The binder covered a surface of the energy transducer TonB from Parvibaculum sp. made up of an exposed β-strand, the adjoining sheet and a neighbouring helix. All structures and effects on binding described here came from computation, with nothing measured in the lab.

Target sequence: PRNAPAFRLASPAPMPPVEAPSAPSISAETRAAGIRAYGSLVWRRIAERKPKGIHLPGTAYVNFALTDEGAIAAIRVARSSGNPELDAMALRTIEAAAPFDPPPPGLTSQDLVFEIPFNFR

Starting minibinder, 83 residues: DDNDVYSVNVFGPYAYVDEDKIKTESDFYQYVLELAKDELEEIGFGEVEATDKDGTVWNAIVILLDDGEEMPLYNINLTRIKQ

Co-folded model of the target and the binder:
Amino acid sequence: PRNAPAFRLASPAPMPPVEAPSAPSISAETRAAGIRAYGSLVWRRIAERKPKGIHLPGTAYVNFALTDEGAIAAIRVARSSGNPELDAMALRTIEAAAPFDPPPPGLTSQDLVFEIPFNFR
Amino acid sequence: DDNDVYSVNVFGPYAYVDEDKIKTESDFYQYVLELAKDELEEIGFGEVEATDKDGTVWNAIVILLDDGEEMPLYNINLTRIKQ
């Protein structure tokens, strides 16, 4: 069971008006599901833009952050493939896939940081 | 109180990285996923302690969000451990 409730069990806070109903009811489960669904859309958009028929050794790892409107806020090659041409193609492919669809409501900026391995095999 | 908390969503696939070969943040993410591999495969969730290239110790909570064979997706949540 992946019910991170282990953390709740470790801090049985006796206190508070824990049920503040005015806050959005974004559960950890809803957040995870939103990231999963959005991540799938992001990945597919990038995959659609990936050049075909190219065979280069190596993998570039690209880290990118998206805004709540789906635009790229930041992008970098987090780990070079060792091949500047591959690294450049990875960046261009992800940039060409942007802007992405807006993410589901309730996700914060920390939820919108992705890292993708980019290779041509 | 240094509450450095980071979250990143990492697309697969797995890549094994030896502890002494961690040079980048990406290497560290792959190392964390490898440490949690058995728990991720068994229950889809893992919690590990890992030391990055700079010697900083992190508590890492990892979640398998999507187990697609071509593109698994993981959520990694890092919290700096004050020792």
């Amino acid at each position: 069971p992946r019910n991170a409730p282990a953390f709740r069990l470790a801090s049985p806070a006796p206190m508070p008006p824990v049920e503040a109903p005015s806050a959005p009811s974004i559960s950890a489960e809803t957040r995870a599901a939103g990231i999963r669904a959005y991540g799938s859309l992001v990945w597919r958009r990038i995959a659609e833009r990936k050049p075909k028929g190219i065979h280069l050794p190596g993998t570039a790892y690209v880290n990118f952050a998206l805004t709540d409107e789906g635009a790229i806020a930041a992008i970098r090659v987090a780990r070079s493939s060792g091949n500047p041409e591959l690294d450049a193609m990875a960046l261009r492919t992800i940039e060409a896939a942007a802007p992405f669809d807006p993410p589901p409501p309730g996700l914060t900026s920390q939820d919108l940081v992705f890292e993708i391995p980019f290779n041509f095999r | 109180d240094d509450n450095d908390v980071y979250s990143v969503n990492v697309f697969g696939p797995y890549a094994y990285v030896d502890e002494d070969k961690i040079k980048t943040e990406s290497d560290f993410y792959q190392y964390v996923l490898e440490l949690a591999k058995d728990e991720l495969e068994e229950i889809g969730f893992g919690e590990v302690e890992a030391t990055d290239k700079d010697g900083t110790v992190w508590n890492a909570i990892v979640i398998l969000l999507d187990d697609g064979e071509e593109m698994p997706l993981y959520n990694i949540n890092l919290t700096r451990i004050k020792q």

The binder's first strand paired with the target's, through backbone hydrogen bonds from Asn9 and Phe11 to TonB Val113 and Glu115. Each mutant was made from the best design so far and compared with it.

## Asn9 to Leu and Phe11 to Leu

Binder Asn9 lay against TonB Ile35 and Phe114 and hydrogen-bonded to the backbone of Asp111 and Val113, while Phe11 touched TonB Gly39, Trp43, Phe114 and Ile116. Changing both to leucine was predicted to impair binding severely. No reliable pose emerged. Leucine offers neither an amide nor an aromatic ring, and either loss could have been responsible.

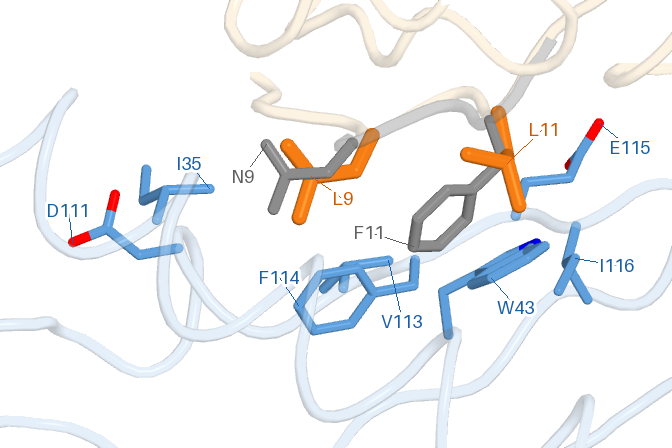
Asn9 to Leu and Phe11 to Leu on the earlier pose, with old side chains gray, new ones orange, and TonB residues including Ile35, Trp43 and Phe114 blue. Only one of the repeated predictions is pictured each time, with dashes for its possible hydrogen bonds; only those that persist from model to model count as bonds in the text.

## Leu73 to Trp

Binder Leu73 only grazed TonB Ile35, Arg36 and Gly39. With tryptophan there, computed binding fell sharply. The ring pressed against all three, but the binder shifted and its Asn9 lost contact with Ile35, suggesting that the bulk disturbed the neighbouring fit.

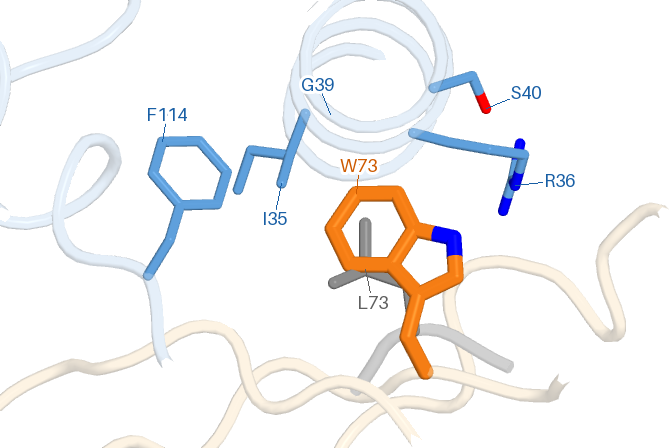
Leu73 to Trp beside TonB Ile35, Arg36 and Gly39.

## Asn9 to His

Histidine replaced the binder amide that bonded to the backbone of TonB Asp111 and Val113. This mutant ranked far worse. His9 kept those bonds and added packing against Asp111, so the contacts do not explain the drop, although a shifted pose hints that the ring fitted awkwardly.

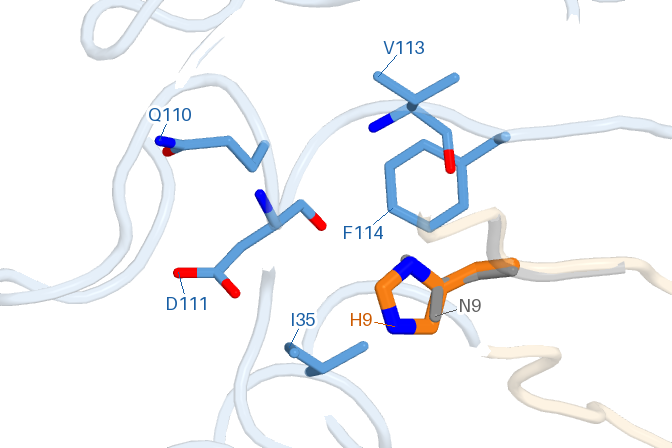
Asn9 to His among TonB Ile35, Asp111, Val113 and Phe114.

## Ile61 to Pro

Ile61, in the binder's third strand, had no lasting contact with TonB. Proline was expected to reduce affinity greatly. The complex could not be modelled with confidence, perhaps because proline, lacking a backbone NH, disrupted the binder's sheet.

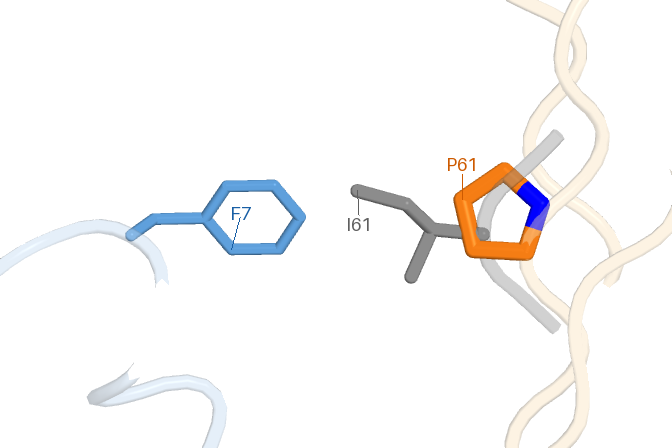
Ile61 to Pro on the earlier pose, near TonB Phe7.

## Ala15 to Glu

Ala15, in a binder loop, just brushed TonB Tyr61. Glutamate was predicted to improve binding. The pose adjusted and Glu15 hydrogen-bonded to Tyr61, probably because the longer, polar side chain could reach a partner unavailable to alanine. This substitution was carried forward.

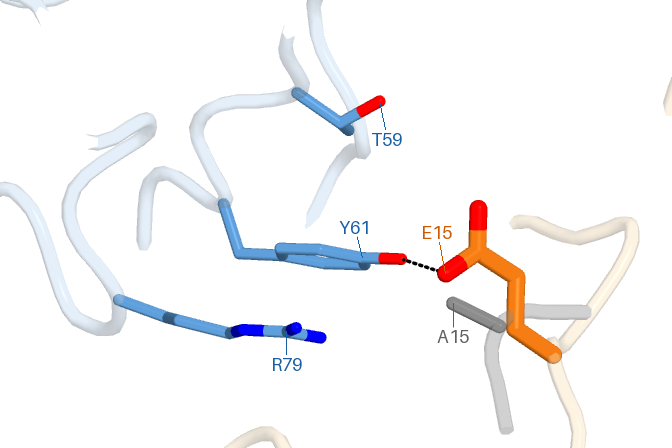
Ala15 to Glu with TonB Thr59, Tyr61 and Arg79.

## Ser7 to Thr

Binder Ser7 rested against TonB Gln110. Threonine left computed binding about level and was not kept. It made the same contact in a shifted pose, so the extra methyl apparently added little.

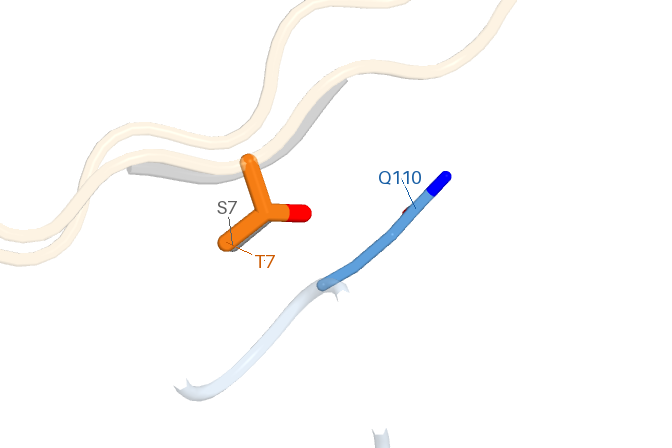
Ser7 to Thr beside TonB Gln110.

## Glu49 to Gly and Ile81 to Val

Neither binder residue touched TonB consistently. Together, glycine at 49 and valine at 81 were predicted to weaken binding greatly. They made no steady contacts either, yet the binder took a different pose. Glycine may have loosened the second strand, but the two effects cannot be separated.

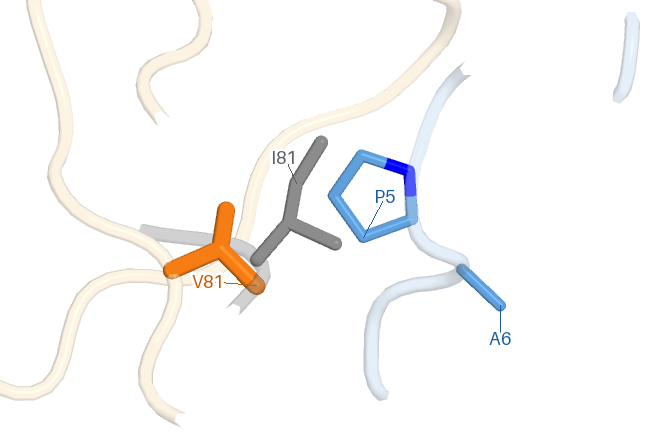
Ile81 to Val near TonB Pro5 and Ala6.

## Asn59 to Ile

Asn59, in the binder's third strand, made glancing contact with TonB Arg8. The isoleucine mutant ranked much worse. It gave no dependable pose, which so slight a contact does not explain.

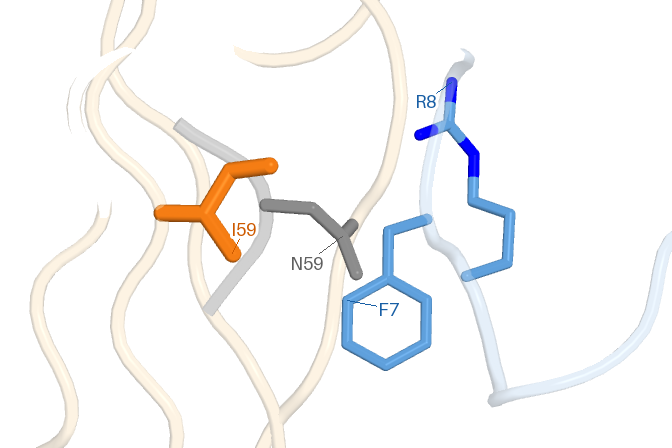
Asn59 to Ile on the earlier pose, near TonB Phe7 and Arg8.

## Ser26 to Gln

Ser26, on the binder's helix, sat against TonB Tyr61 and Arg79 and hydrogen-bonded to Glu115. Computed binding went down with glutamine. It touched all three but lost the hydrogen bond, probably being too long to make it. The shifted binder gained bonds from Ser7, Asn75 and Asn77 to TonB Arg31, which evidently did not compensate.

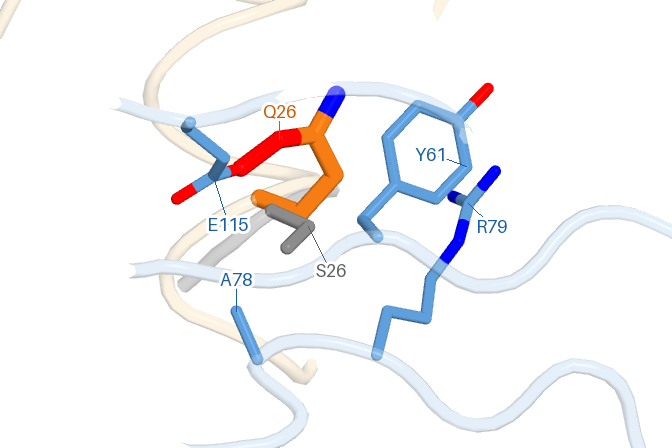
Ser26 to Gln with TonB Tyr61, Arg79 and Glu115.

## Tyr6 to Ile and Glu25 to Lys

Binder Tyr6 had no stable partner on the target, while Glu25 formed a salt bridge with TonB Arg76. Substituting isoleucine and lysine, respectively, was expected to enhance affinity, and both were kept. The pose moved, the bridge disappeared and neither new residue held a steady contact, leaving the gain unexplained and attributable only to the pair.

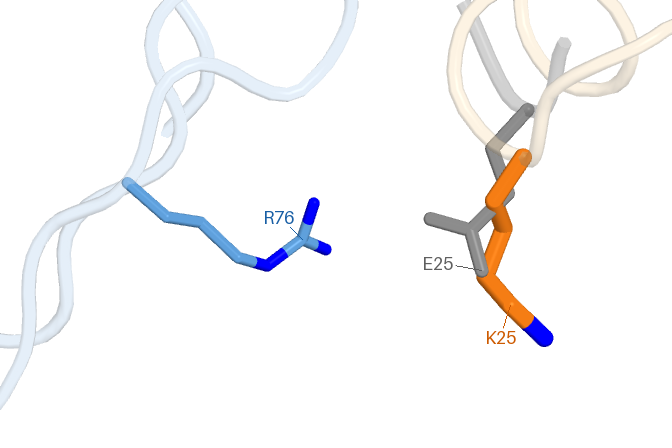
Glu25 to Lys near TonB Arg76.

## Thr24 to Asp

Binder Thr24 lightly touched TonB Ala78 and Arg79 from a loop. Aspartate was predicted to impair binding. In a shifted pose it leaned on Arg79 without forming a salt bridge, so its charge may have lost solvation for little return.

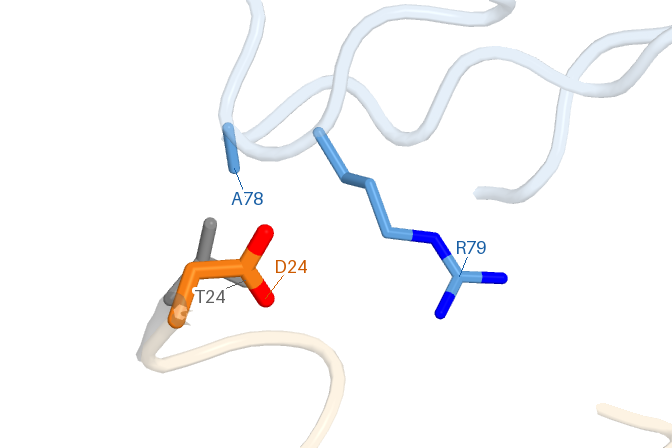
Thr24 to Asp beside TonB Ala78 and Arg79.

## Phe11 to His

Binder Phe11 nestled among TonB Gly39, Trp43, Phe114 and Ile116. Histidine sent computed binding steeply down. The backbone bond to TonB Glu115 survived, but the pose shifted and the Gly39 and Phe114 contacts were lost. A smaller, more polar ring probably suited this hydrophobic patch poorly.

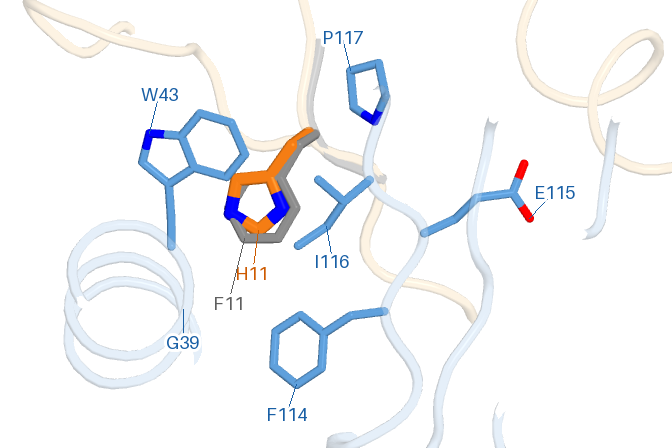
Phe11 to His among TonB Gly39, Trp43, Phe114 and Ile116.

## Glu39 to Ser

Glu39, on the binder's helix, made no persistent target contact. The serine mutant ranked about the same and was not retained. Serine found no partner either, consistent with a position that contributed little to the interface.

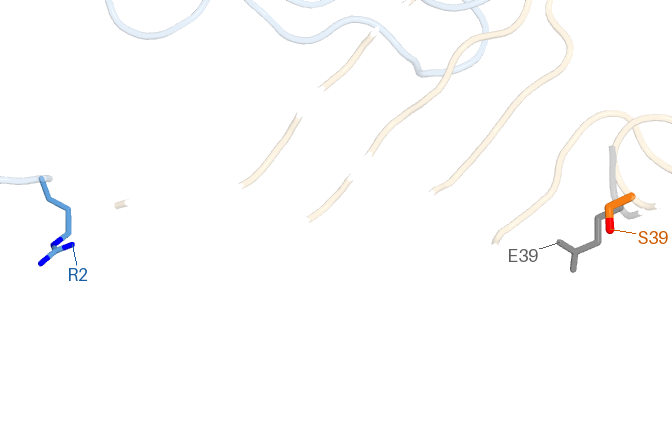
Glu39 to Ser near TonB Arg2.

## Gly12 to Val

Gly12, in the loop after the binder's first strand, skimmed TonB Pro117. Valine was expected to reduce affinity sharply. It had no steady contact, and the binder moved: Pro13 and Met71 met TonB Pro117 and Thr24 met TonB Arg79, while Glu15 lost a salt bridge it had by then formed with Arg79. The loop may have had no room for a side chain.

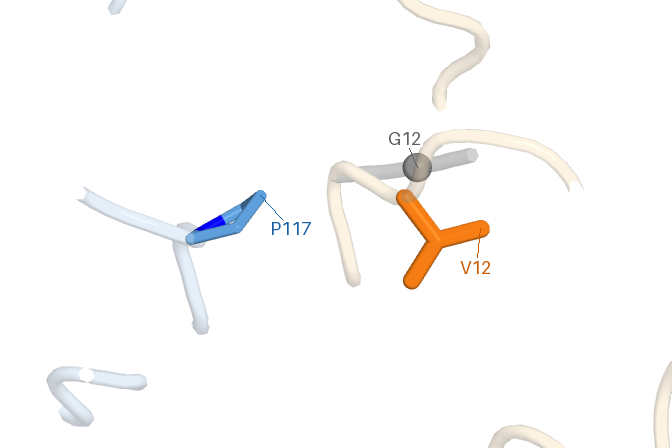
Gly12 to Val beside TonB Pro117.

## Gly12 to Ala

Alanine added just a methyl to the same binder glycine near TonB Pro117. This mutant also ranked far worse. Ala12 held no contact, and the pose again shifted to bring binder Met71 against Pro117. Both results suggest that the loop needed glycine's small size or unusual backbone angles.

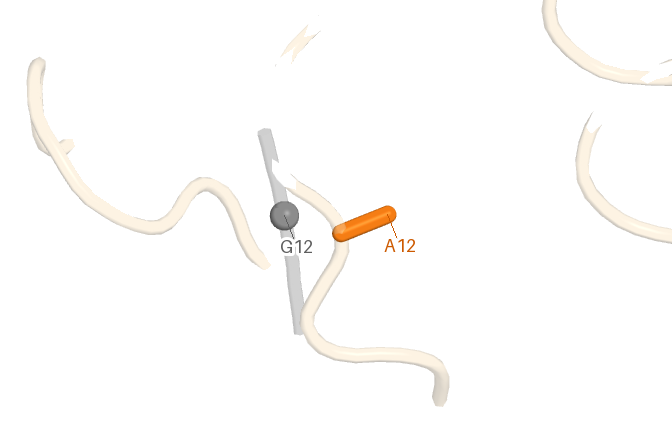
Gly12 to Ala, with no TonB residue close enough to be drawn.

## Leu65 to Ala

Binder Leu65 covered TonB Ala32 and Ile35 and made a backbone hydrogen bond to Arg36. Trimming it to alanine was predicted to weaken binding substantially. The bond remained, but both packing contacts vanished and binder Asn9 also lost Ile35. Leucine's nonpolar bulk probably seated the binder against the target helix.

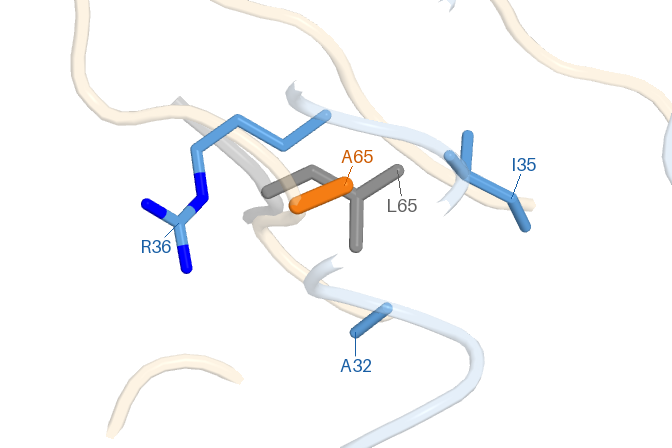
Leu65 to Ala with TonB Ala32, Ile35 and Arg36.

## Glu15 to Asp and Glu47 to Tyr

Binder Glu15 hydrogen-bonded to TonB Tyr61 and paired with Arg79, whereas Glu47 had no regular contact. With aspartate at 15 and tyrosine at 47, computed binding dropped heavily. No trustworthy pose resulted. Aspartate may have been too short, though tyrosine could also have disturbed the second strand.

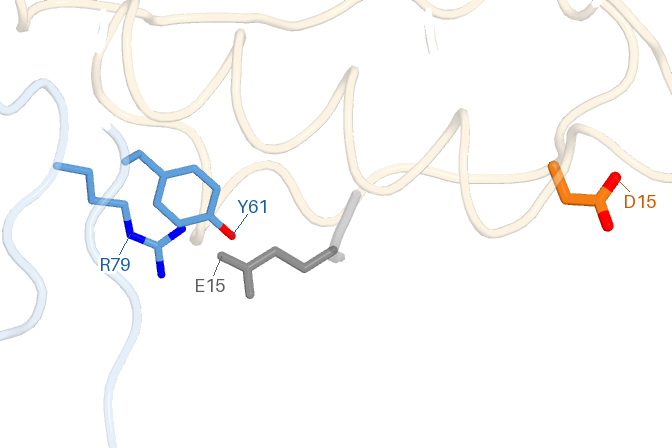
Glu15 to Asp on the earlier pose, near TonB Tyr61 and Arg79.

## Ser26 to Thr

In the best design so far, Ser26 touched TonB Arg79 and hydrogen-bonded to Glu115. Threonine was predicted to strengthen binding and was carried forward. It kept the bond while packing against Tyr61, Arg79 and Glu115, although binder Val8 lost contact with TonB Phe114 and Glu15 lost its bond to Tyr61. Unlike glutamine, threonine probably added packing while leaving a hydroxyl in place.

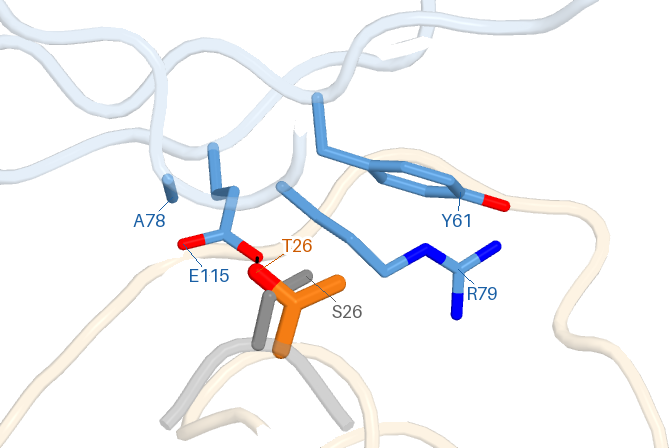
Ser26 to Thr with TonB Tyr61, Arg79 and Glu115.

## Tyr29 to Leu and Glu41 to Lys

Binder Tyr29 lay against TonB Glu115, and Glu41 had no sustained contact. Leucine at 29 with lysine at 41 left predicted affinity essentially unchanged, and neither was kept. Leu29 scarcely reached Glu115 and Thr26 lost its packing there, but Val8 regained TonB Phe114 and Glu15 its bond to Tyr61, possibly balancing the losses.

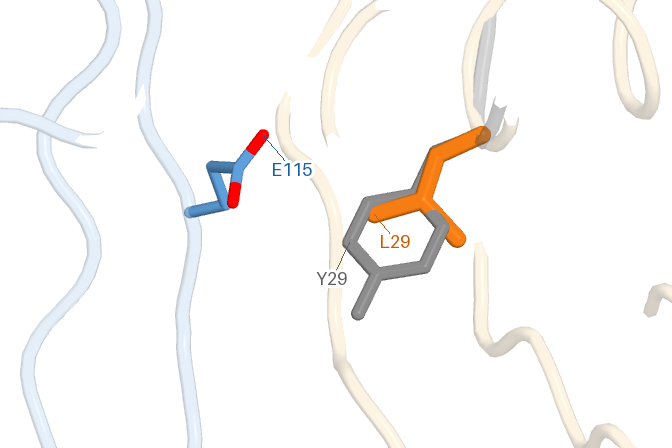
Tyr29 to Leu beside TonB Glu115.

## The resulting design

The best design overall carried Tyr6 to Ile, Ala15 to Glu, Glu25 to Lys and Ser26 to Thr. It ranked far better than the start, with a confidently modelled interface.

Final sequence: DDNDVISVNVFGPYEYVDEDKIKTKTDFYQYVLELAKDELEEIGFGEVEATDKDGTVWNAIVILLDDGEEMPLYNINLTRIKQ

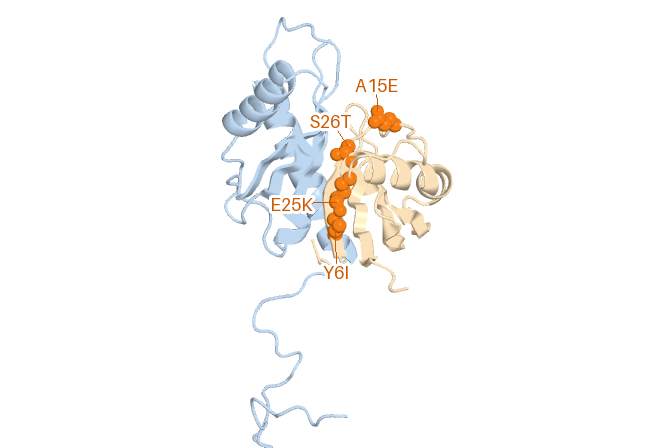
The final complex, with TonB pale blue, the binder pale orange and the substituted side chains as orange spheres.

The predictions favored a binder strand paired with TonB Val113 and Glu115, carrying a compact amide at position 9 for the target backbone and a hydrophobic aromatic ring at 11 for the patch around TonB Trp43. They also favored glycine at 12 and leucine at 65 against the target helix. On the polar side, they preferred glutamate at 15 near TonB Tyr61 and Arg79, with binder Asp27 also bridging to that arginine, and threonine at 26 to bond with TonB Glu115. The changes to avoid were extra bulk at binder positions 9, 12 and 73, a polar ring at 11, aspartate at 24, a long side chain at 26 and a short one at 65. Substitutions in the supporting strands, such as proline at 61 or isoleucine at 59, were also disfavored despite little or no target contact.